# Reshaping a minibinder for a TerB family protein

The target was a TerB family tellurite resistance protein from an unclassified Butyrivibrio, possibly a single domain of it. The binder was a helical minibinder of 66 residues.

Target sequence: MFLHLLKENEKEAFIDLARLAAACNGSVSEEEEITIEQYCAEMGIPLPMSHAHTLEGVLACFQDSDIRSRKIVVFEIIGLIFADGDFDEKESQFIEMIANALGISIHQVQEMLELTGRYLHVLNDILCVIEDDQFE

Starting binder: SRRRRARRRRKRLAEEILAALKAAAEEQVKEIRAAGGGSEAAVKPVLDVYNTLSGPLKILIRQLSR

In silico complex, binder last:
Amino acid sequence: MFLHLLKENEKEAFIDLARLAAACNGSVSEEEEITIEQYCAEMGIPLPMSHAHTLEGVLACFQDSDIRSRKIVVFEIIGLIFADGDFDEKESQFIEMIANALGISIHQVQEMLELTGRYLHVLNDILCVIEDDQFE
Amino acid sequence: SRRRRARRRRKRLAEEILAALKAAAEEQVKEIRAAGGGSEAAVKPVLDVYNTLSGPLKILIRQLSR
């Protein structure tokens, strides 16, 4: 959605973070690999080589990032996790840990989670109305 | 089941909308590039709008695929 607004030095670090988020419950799925490729296309970067990264090392790449970039990163990771449809406790704890390291409060993370859930729900409801054949 | 069929219909509609957004963006990019000269500066806004508008649809399609 907003990855094109990230600074050049933040773009590769975001991919490293997205790979860690996708691996949160185990290995990265084929669909998650495709999503990561789409992120690279949105940012206009080549797919970075997959390296063993620590979460702490990746998050350190954002230490000088402004609050706008930090919020964009959290929103995009939330979207990646929401795409599973089954939001679990491990994924919730992972998002909260990332956001805390980026200086985003638990309260603000909850608002961001709620906003993401709300716009997906509204979009799904609109599609339900379009596909509804109750006219009969 | 009715729920499974309805879910597949919503997924298909979301995929059709996404494909239409992509096709429209690609057509605009092709026309801008065909105009020639410094046209790449005009391509970026088209792709940025596509990426912003398509993001929620991509997330929803994955959810409906479960």
């Amino acid at each position: 959605m907003f990855l094109h607004l990230l600074k050049e030095n933040e773009k590769e670090a975001f991919i490293d973070l997205a790979r860690l988020a996708a691996a949160c419950n185990g290995s990265v799925s084929e669909e998650e690999e495709i999503t990561i490729e789409q992120y690279c296309a949105e940012m206009g970067i080549p797919l970075p080589m997959s390296h063993a990264h620590t979460l702490e090392g990746v998050l350190a790449c954002f230490q000088d990032s402004d609050i706008r970039s930090r919020k964009i990163v959290v929103f995009e990771i939330i979207g990646l996790i929401f795409a599973d449809g089954d939001f679990d406790e491990k994924e919730s704890q992972f998002i909260e840990m990332i956001a805390n390291a980026l200086g985003i409060s638990i309260h603000q993370v909850q608002e961001m989670l709620e906003l993401t859930g709300r716009y997906l729900h509204v979009l799904n409801d609109i599609l339900c109305v379009i596909e509804d054949d109750q006219f009969e | 089941s009715r729920r499974r069929r309805a879910r597949r219909r919503r997924k298909r509609l979301a995929e059709e909308i996404l494909a239409a957004l992509k096709a429209a963006a690609e057509e605009q990019v092709k026309e801008i590039r065909a105009a020639g000269g410094g046209s790449e500066a005009a391509v970026k806004p088209v792709l940025d709008v596509y990426n912003t508008l398509s993001g929620p649809l991509k997330i929803l399609i994955r959810q409906l695929s479960r």

The site on the target was mostly helical, combining a hydrophobic surface around F82, L120, L123 and L127 with polar and acidic residues such as Q38, E42, D84 and E131. The binder met it with both its first and second helices. All structures and binding changes described here were computed, not measured.

## 1. L13Y

After L13Y, the binder was predicted to hold the target more loosely than the running best, the starting design. In the first helix, L13 had rested against the target's L127, I130 and E131. The tyrosine variant could not be placed reliably, so crowding by the larger ring was only a possible explanation.

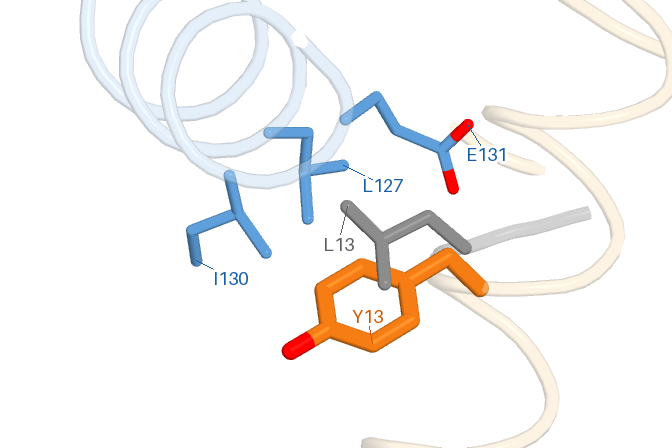
L13Y beside target L127, I130 and E131, with the old side chain gray, the new one orange and target residues blue. Dashes in these pictures mark polar contacts in a single prediction; only those that persist from model to model count as bonds in the text.

## 2. N51W

In the second helix, N51W strengthened predicted binding. Asparagine had touched only the target's E42, whereas tryptophan reached A41 too, and binder T52 gained a hydrogen bond to target H4. The broad ring probably covered more surface, including the nonpolar stem of the glutamate. This variant became the running best.

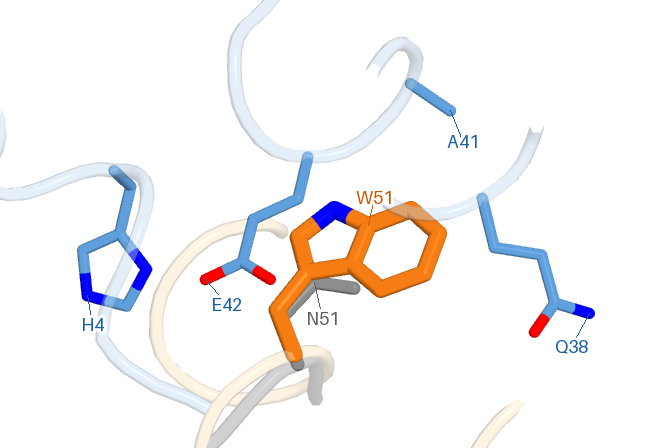
N51W with target H4, Q38, A41 and E42.

## 3. L60F

With L60F, modelled binding weakened. Phenylalanine kept leucine's contacts with target L123 and N124 and added L120 and L127. However, binder I59 and R62 lost touch with target A83, and R62 traded its salt bridge to D84 for backbone hydrogen bonds at G79 and L80. The ring seemed to gain local contact by unsettling its neighbours, and leucine stayed.

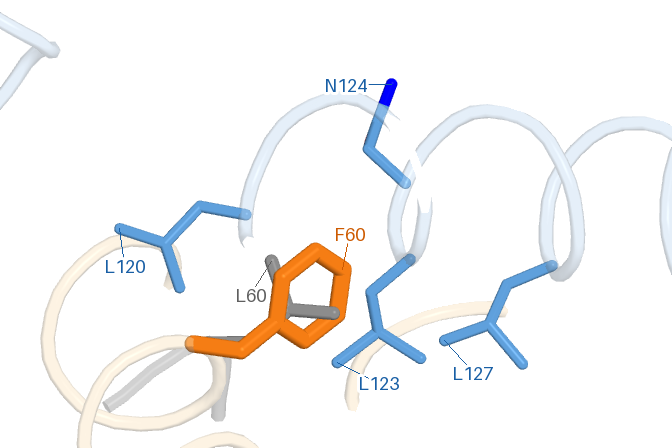
L60F with target L120, L123, N124 and L127.

## 4. G55W

For the G55W variant, the predicted strength of binding grew. Glycine had only grazed the target's M1. Tryptophan lay against M1, E76, G79, T116 and Y119 and formed a hydrogen bond to E76, apparently filling vacant space while satisfying its ring NH. Binder P56 exchanged contact with M1 for L123, and T52 lost its bond to H4. The running best now carried N51W and G55W.

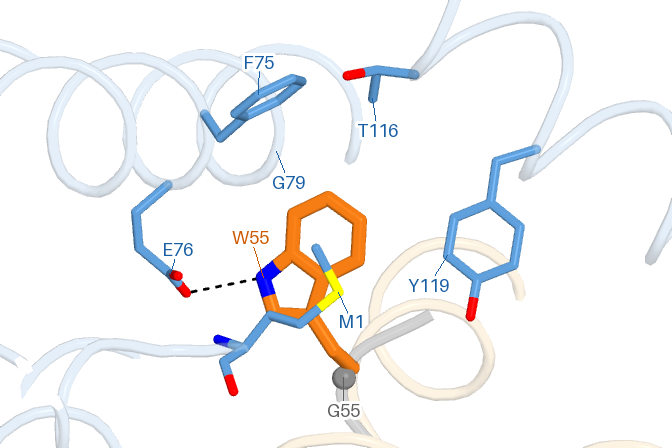
G55W with target M1, F75, E76, G79, T116 and Y119.

## 5. W51Y

Once W51Y was in the sequence, expected affinity was lower. In the running best, W51 spanned the target's Q38, A41 and E42, but tyrosine retained only E42. Binder K58 also lost a hydrogen bond to Q38. The smaller ring seemed unable to cover the patch, so tryptophan remained.

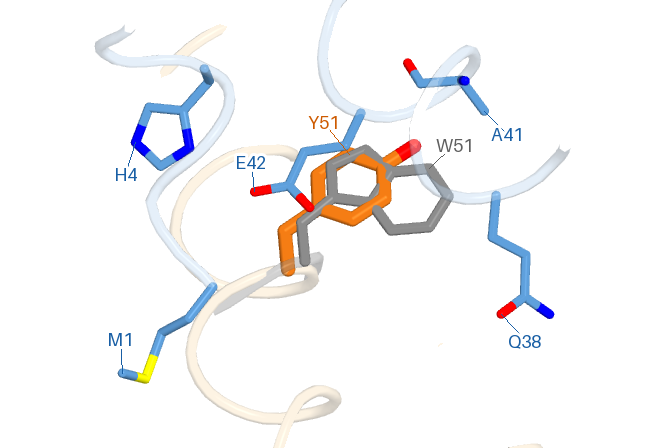
W51Y with target M1, H4, Q38, A41 and E42.

## 6. R62E

After R62E, the modelled hold on the target was looser than that of the running best. Glutamate still touched target E31 and A83 but lacked arginine's hydrogen bond to T35 and salt bridge to D84. Although binder R66 took up a salt bridge with D84, a negative charge was probably ill suited to this acidic neighbourhood. Arginine was kept.

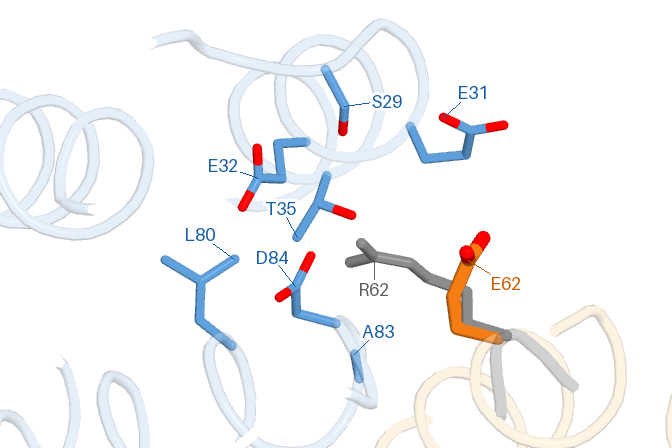
R62E with target S29, E31, E32, T35, L80, A83 and D84.

## 7. W51K

Back at position 51, W51K greatly weakened predicted binding and was dropped. Lysine might in principle pair with the target's E42, but it lacks the flat face that had covered Q38, A41 and E42. No dependable bound arrangement emerged, so there were no new contacts to interpret.

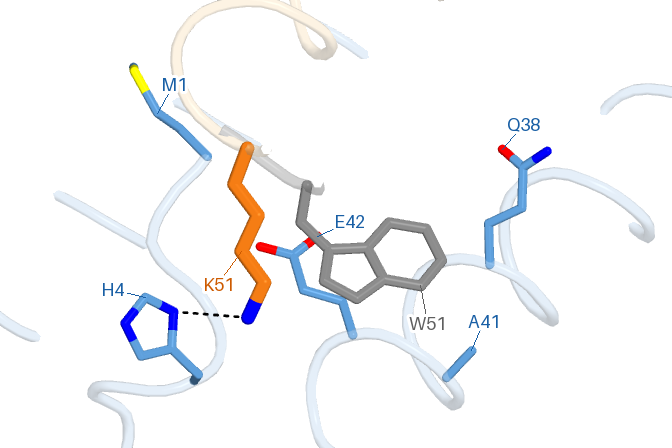
W51K with target M1, H4, Q38, A41 and E42.

## 8. R10E

With R10E, computed binding fell sharply. In the first helix, R10 had formed a hydrogen bond to target N124 and lain along L127, C128 and E131. Glutamate kept only C128 and may have been repelled by E131. Elsewhere, binder R62 gained a salt bridge to E31 and K58 lost its bond to Q38. The running best stood.

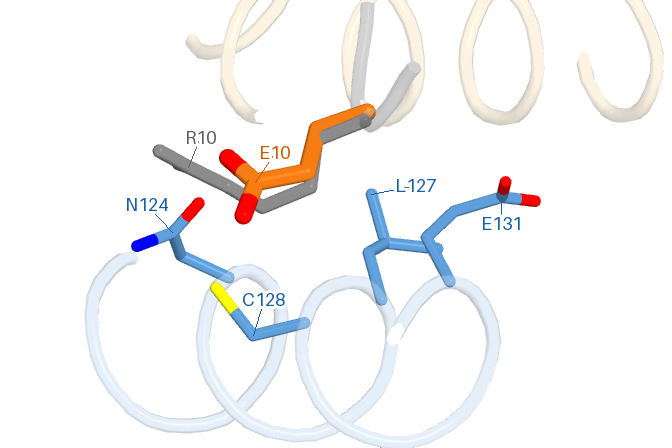
R10E with target N124, L127, C128 and E131.

## 9. T52I

For the T52I variant, the predicted strength of binding shrank greatly. Isoleucine preserved threonine's contact with target F2 but had no hydroxyl to bond with the backbone of M1, a likely cause of the decline. Binder W51 and K58 also lost interactions with Q38, while D48 gained a hydrogen bond to H4. Threonine was retained.

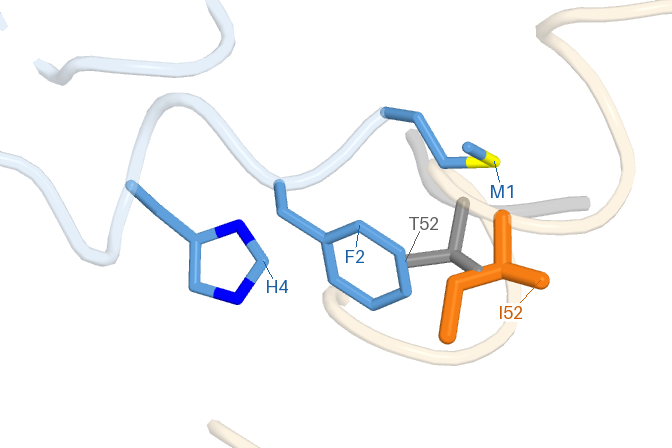
T52I with target M1, F2 and H4.

## 10. R10V

Once R10V was in place, predicted affinity was lower, and the variant was set aside. Valine touched target L127 and C128 but lost the hydrogen bond to N124 and the contact with E131. Because valine is uncharged, repulsion alone could not account for both setbacks at this position. Arginine's reach and polar tip probably mattered.

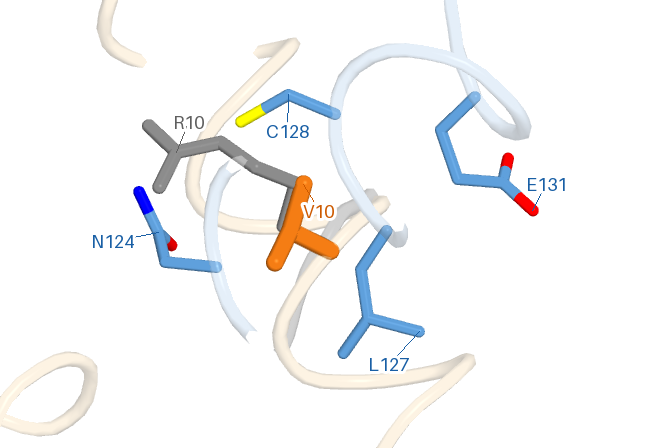
R10V with target N124, L127, C128 and E131.

## 11. R10L

After R10L, the binder was expected to grip far more loosely than the running best. Like valine, leucine kept target L127 and C128 while losing N124 and E131. Binder R9 also left E131, and W51 and K58 lost interactions with Q38, although T52 gained contact with M1. These wider shifts may explain the larger penalty. R10 stayed.

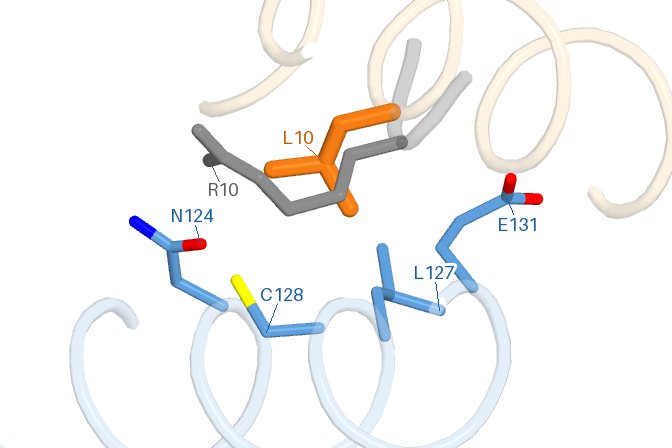
R10L with target N124, L127, C128 and E131.

## 12. R9Q

At the neighbouring position, R9Q weakened modelled binding and was not kept. Glutamine still touched the target's E131 but lost arginine's hydrogen bond to that residue's backbone. A long, positively charged side chain seemed the better partner for this acidic spot.

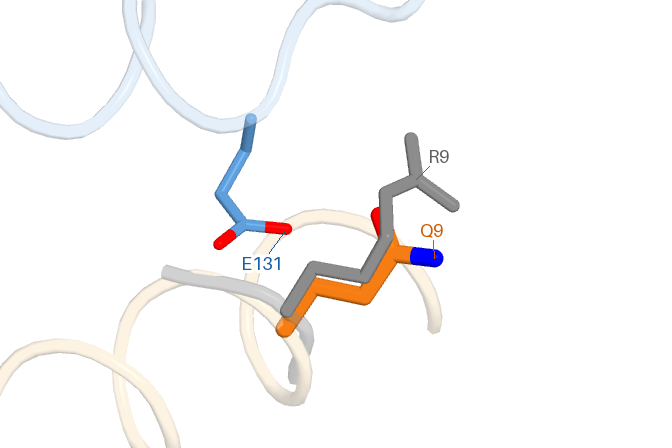
R9Q with target E131.

## 13. K58R

With K58R, predicted binding improved. Lysine had lain against the target's Q38 and formed a hydrogen bond with it, whereas arginine only brushed it, so the contacts did not explain the gain. The result also cautioned against blaming earlier declines on the loss of that bond. K58R joined both tryptophans in the running best.

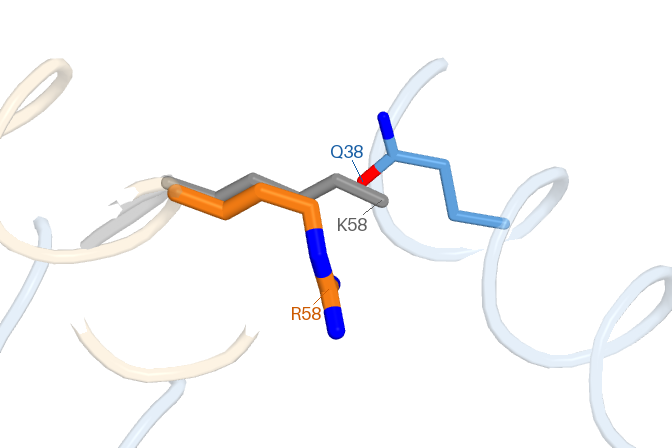
K58R with target Q38.

## 14. D48P

For the D48P variant, the computed strength of binding dropped steeply. D48 had rested against the target's H4, and the proline variant gave no trustworthy pose. Proline lacks the backbone NH that stitches a helix together, so it may have distorted the second helix. Aspartate remained.

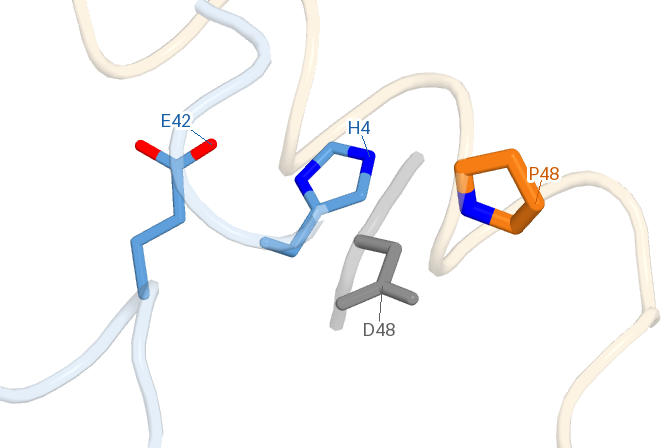
D48P laid onto the earlier design's pose, with target H4 and E42.

## 15. L57P

Once L57P was introduced, expected affinity was much lower, and the replacement was discarded. Proline touched target L123 just as leucine had, but binder P56 lost its contact with that residue. So small a change in contacts hardly explained the decline, and strain from consecutive prolines within the helix was a plausible cause.

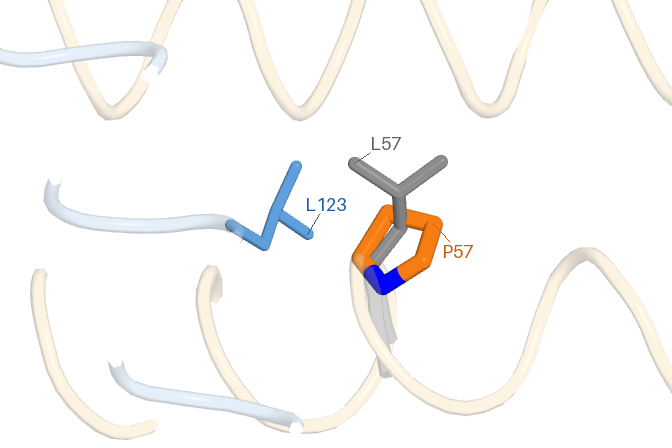
L57P with target L123.

## 16. L13V

After L13V, the binder was predicted to hold on about as tightly as the running best. Valine kept target E131 but no longer reached L127 or I130, suggesting that those contacts contributed little. The position thus tolerated a smaller side chain better than it had tyrosine. With no clear gain, leucine stayed.

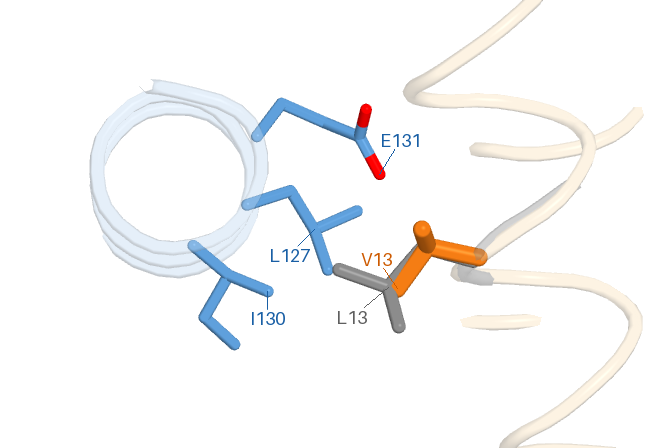
L13V with target L127, I130 and E131.

## 17. T52S

In the second helix, T52S left predicted binding essentially as it was. Serine lost the contact with target F2 but preserved the hydrogen bond to the M1 backbone. Isoleucine had done the reverse and fared much worse, which pointed to the hydroxyl as the useful feature. The running best kept threonine.

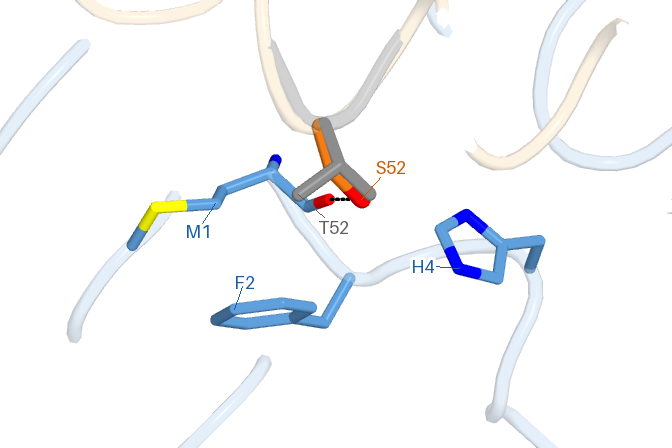
T52S with target M1, F2 and H4.

## What the predictions favored

The best design overall carried N51W, G55W and K58R. It was predicted to bind far better than the starting design, and its interface was modelled with confidence.

Final binder: SRRRRARRRRKRLAEEILAALKAAAEEQVKEIRAAGGGSEAAVKPVLDVYWTLSWPLRILIRQLSR

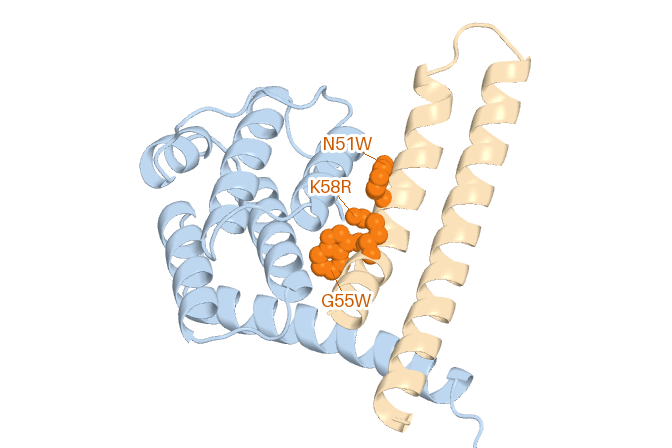
The whole final complex, with the target pale blue, the binder pale orange and the side chains that differ from the start shown as orange spheres.

The predictions favored broad aromatic side chains where the target had room: tryptophan at binder position 51, across target Q38, A41 and E42, and at 55, between M1, E76, G79, T116 and Y119. Beside these, binder P56, L57, I59 and L60 covered the hydrophobic surface, and Q63 bonded to the backbone of target F82, although P56, I59 and Q63 were never varied.

Around the edges, the predictions favored arginine at binder positions 9 and 10, near target E131 and N124, and at 62, near T35 and D84. Arginine was also preferred at 58, for unclear reasons. Position 52 called for a small hydroxyl-bearing side chain to meet the backbone of target M1, while 13 accepted leucine or valine.

The changes to avoid, by these predictions, were aromatic rings at 13 or 60, tyrosine or lysine in place of W51, loss of the hydroxyl at 52, acidic, aliphatic or neutral substitutes of the kinds tried for R9, R10 and R62, and proline at 48 or 57.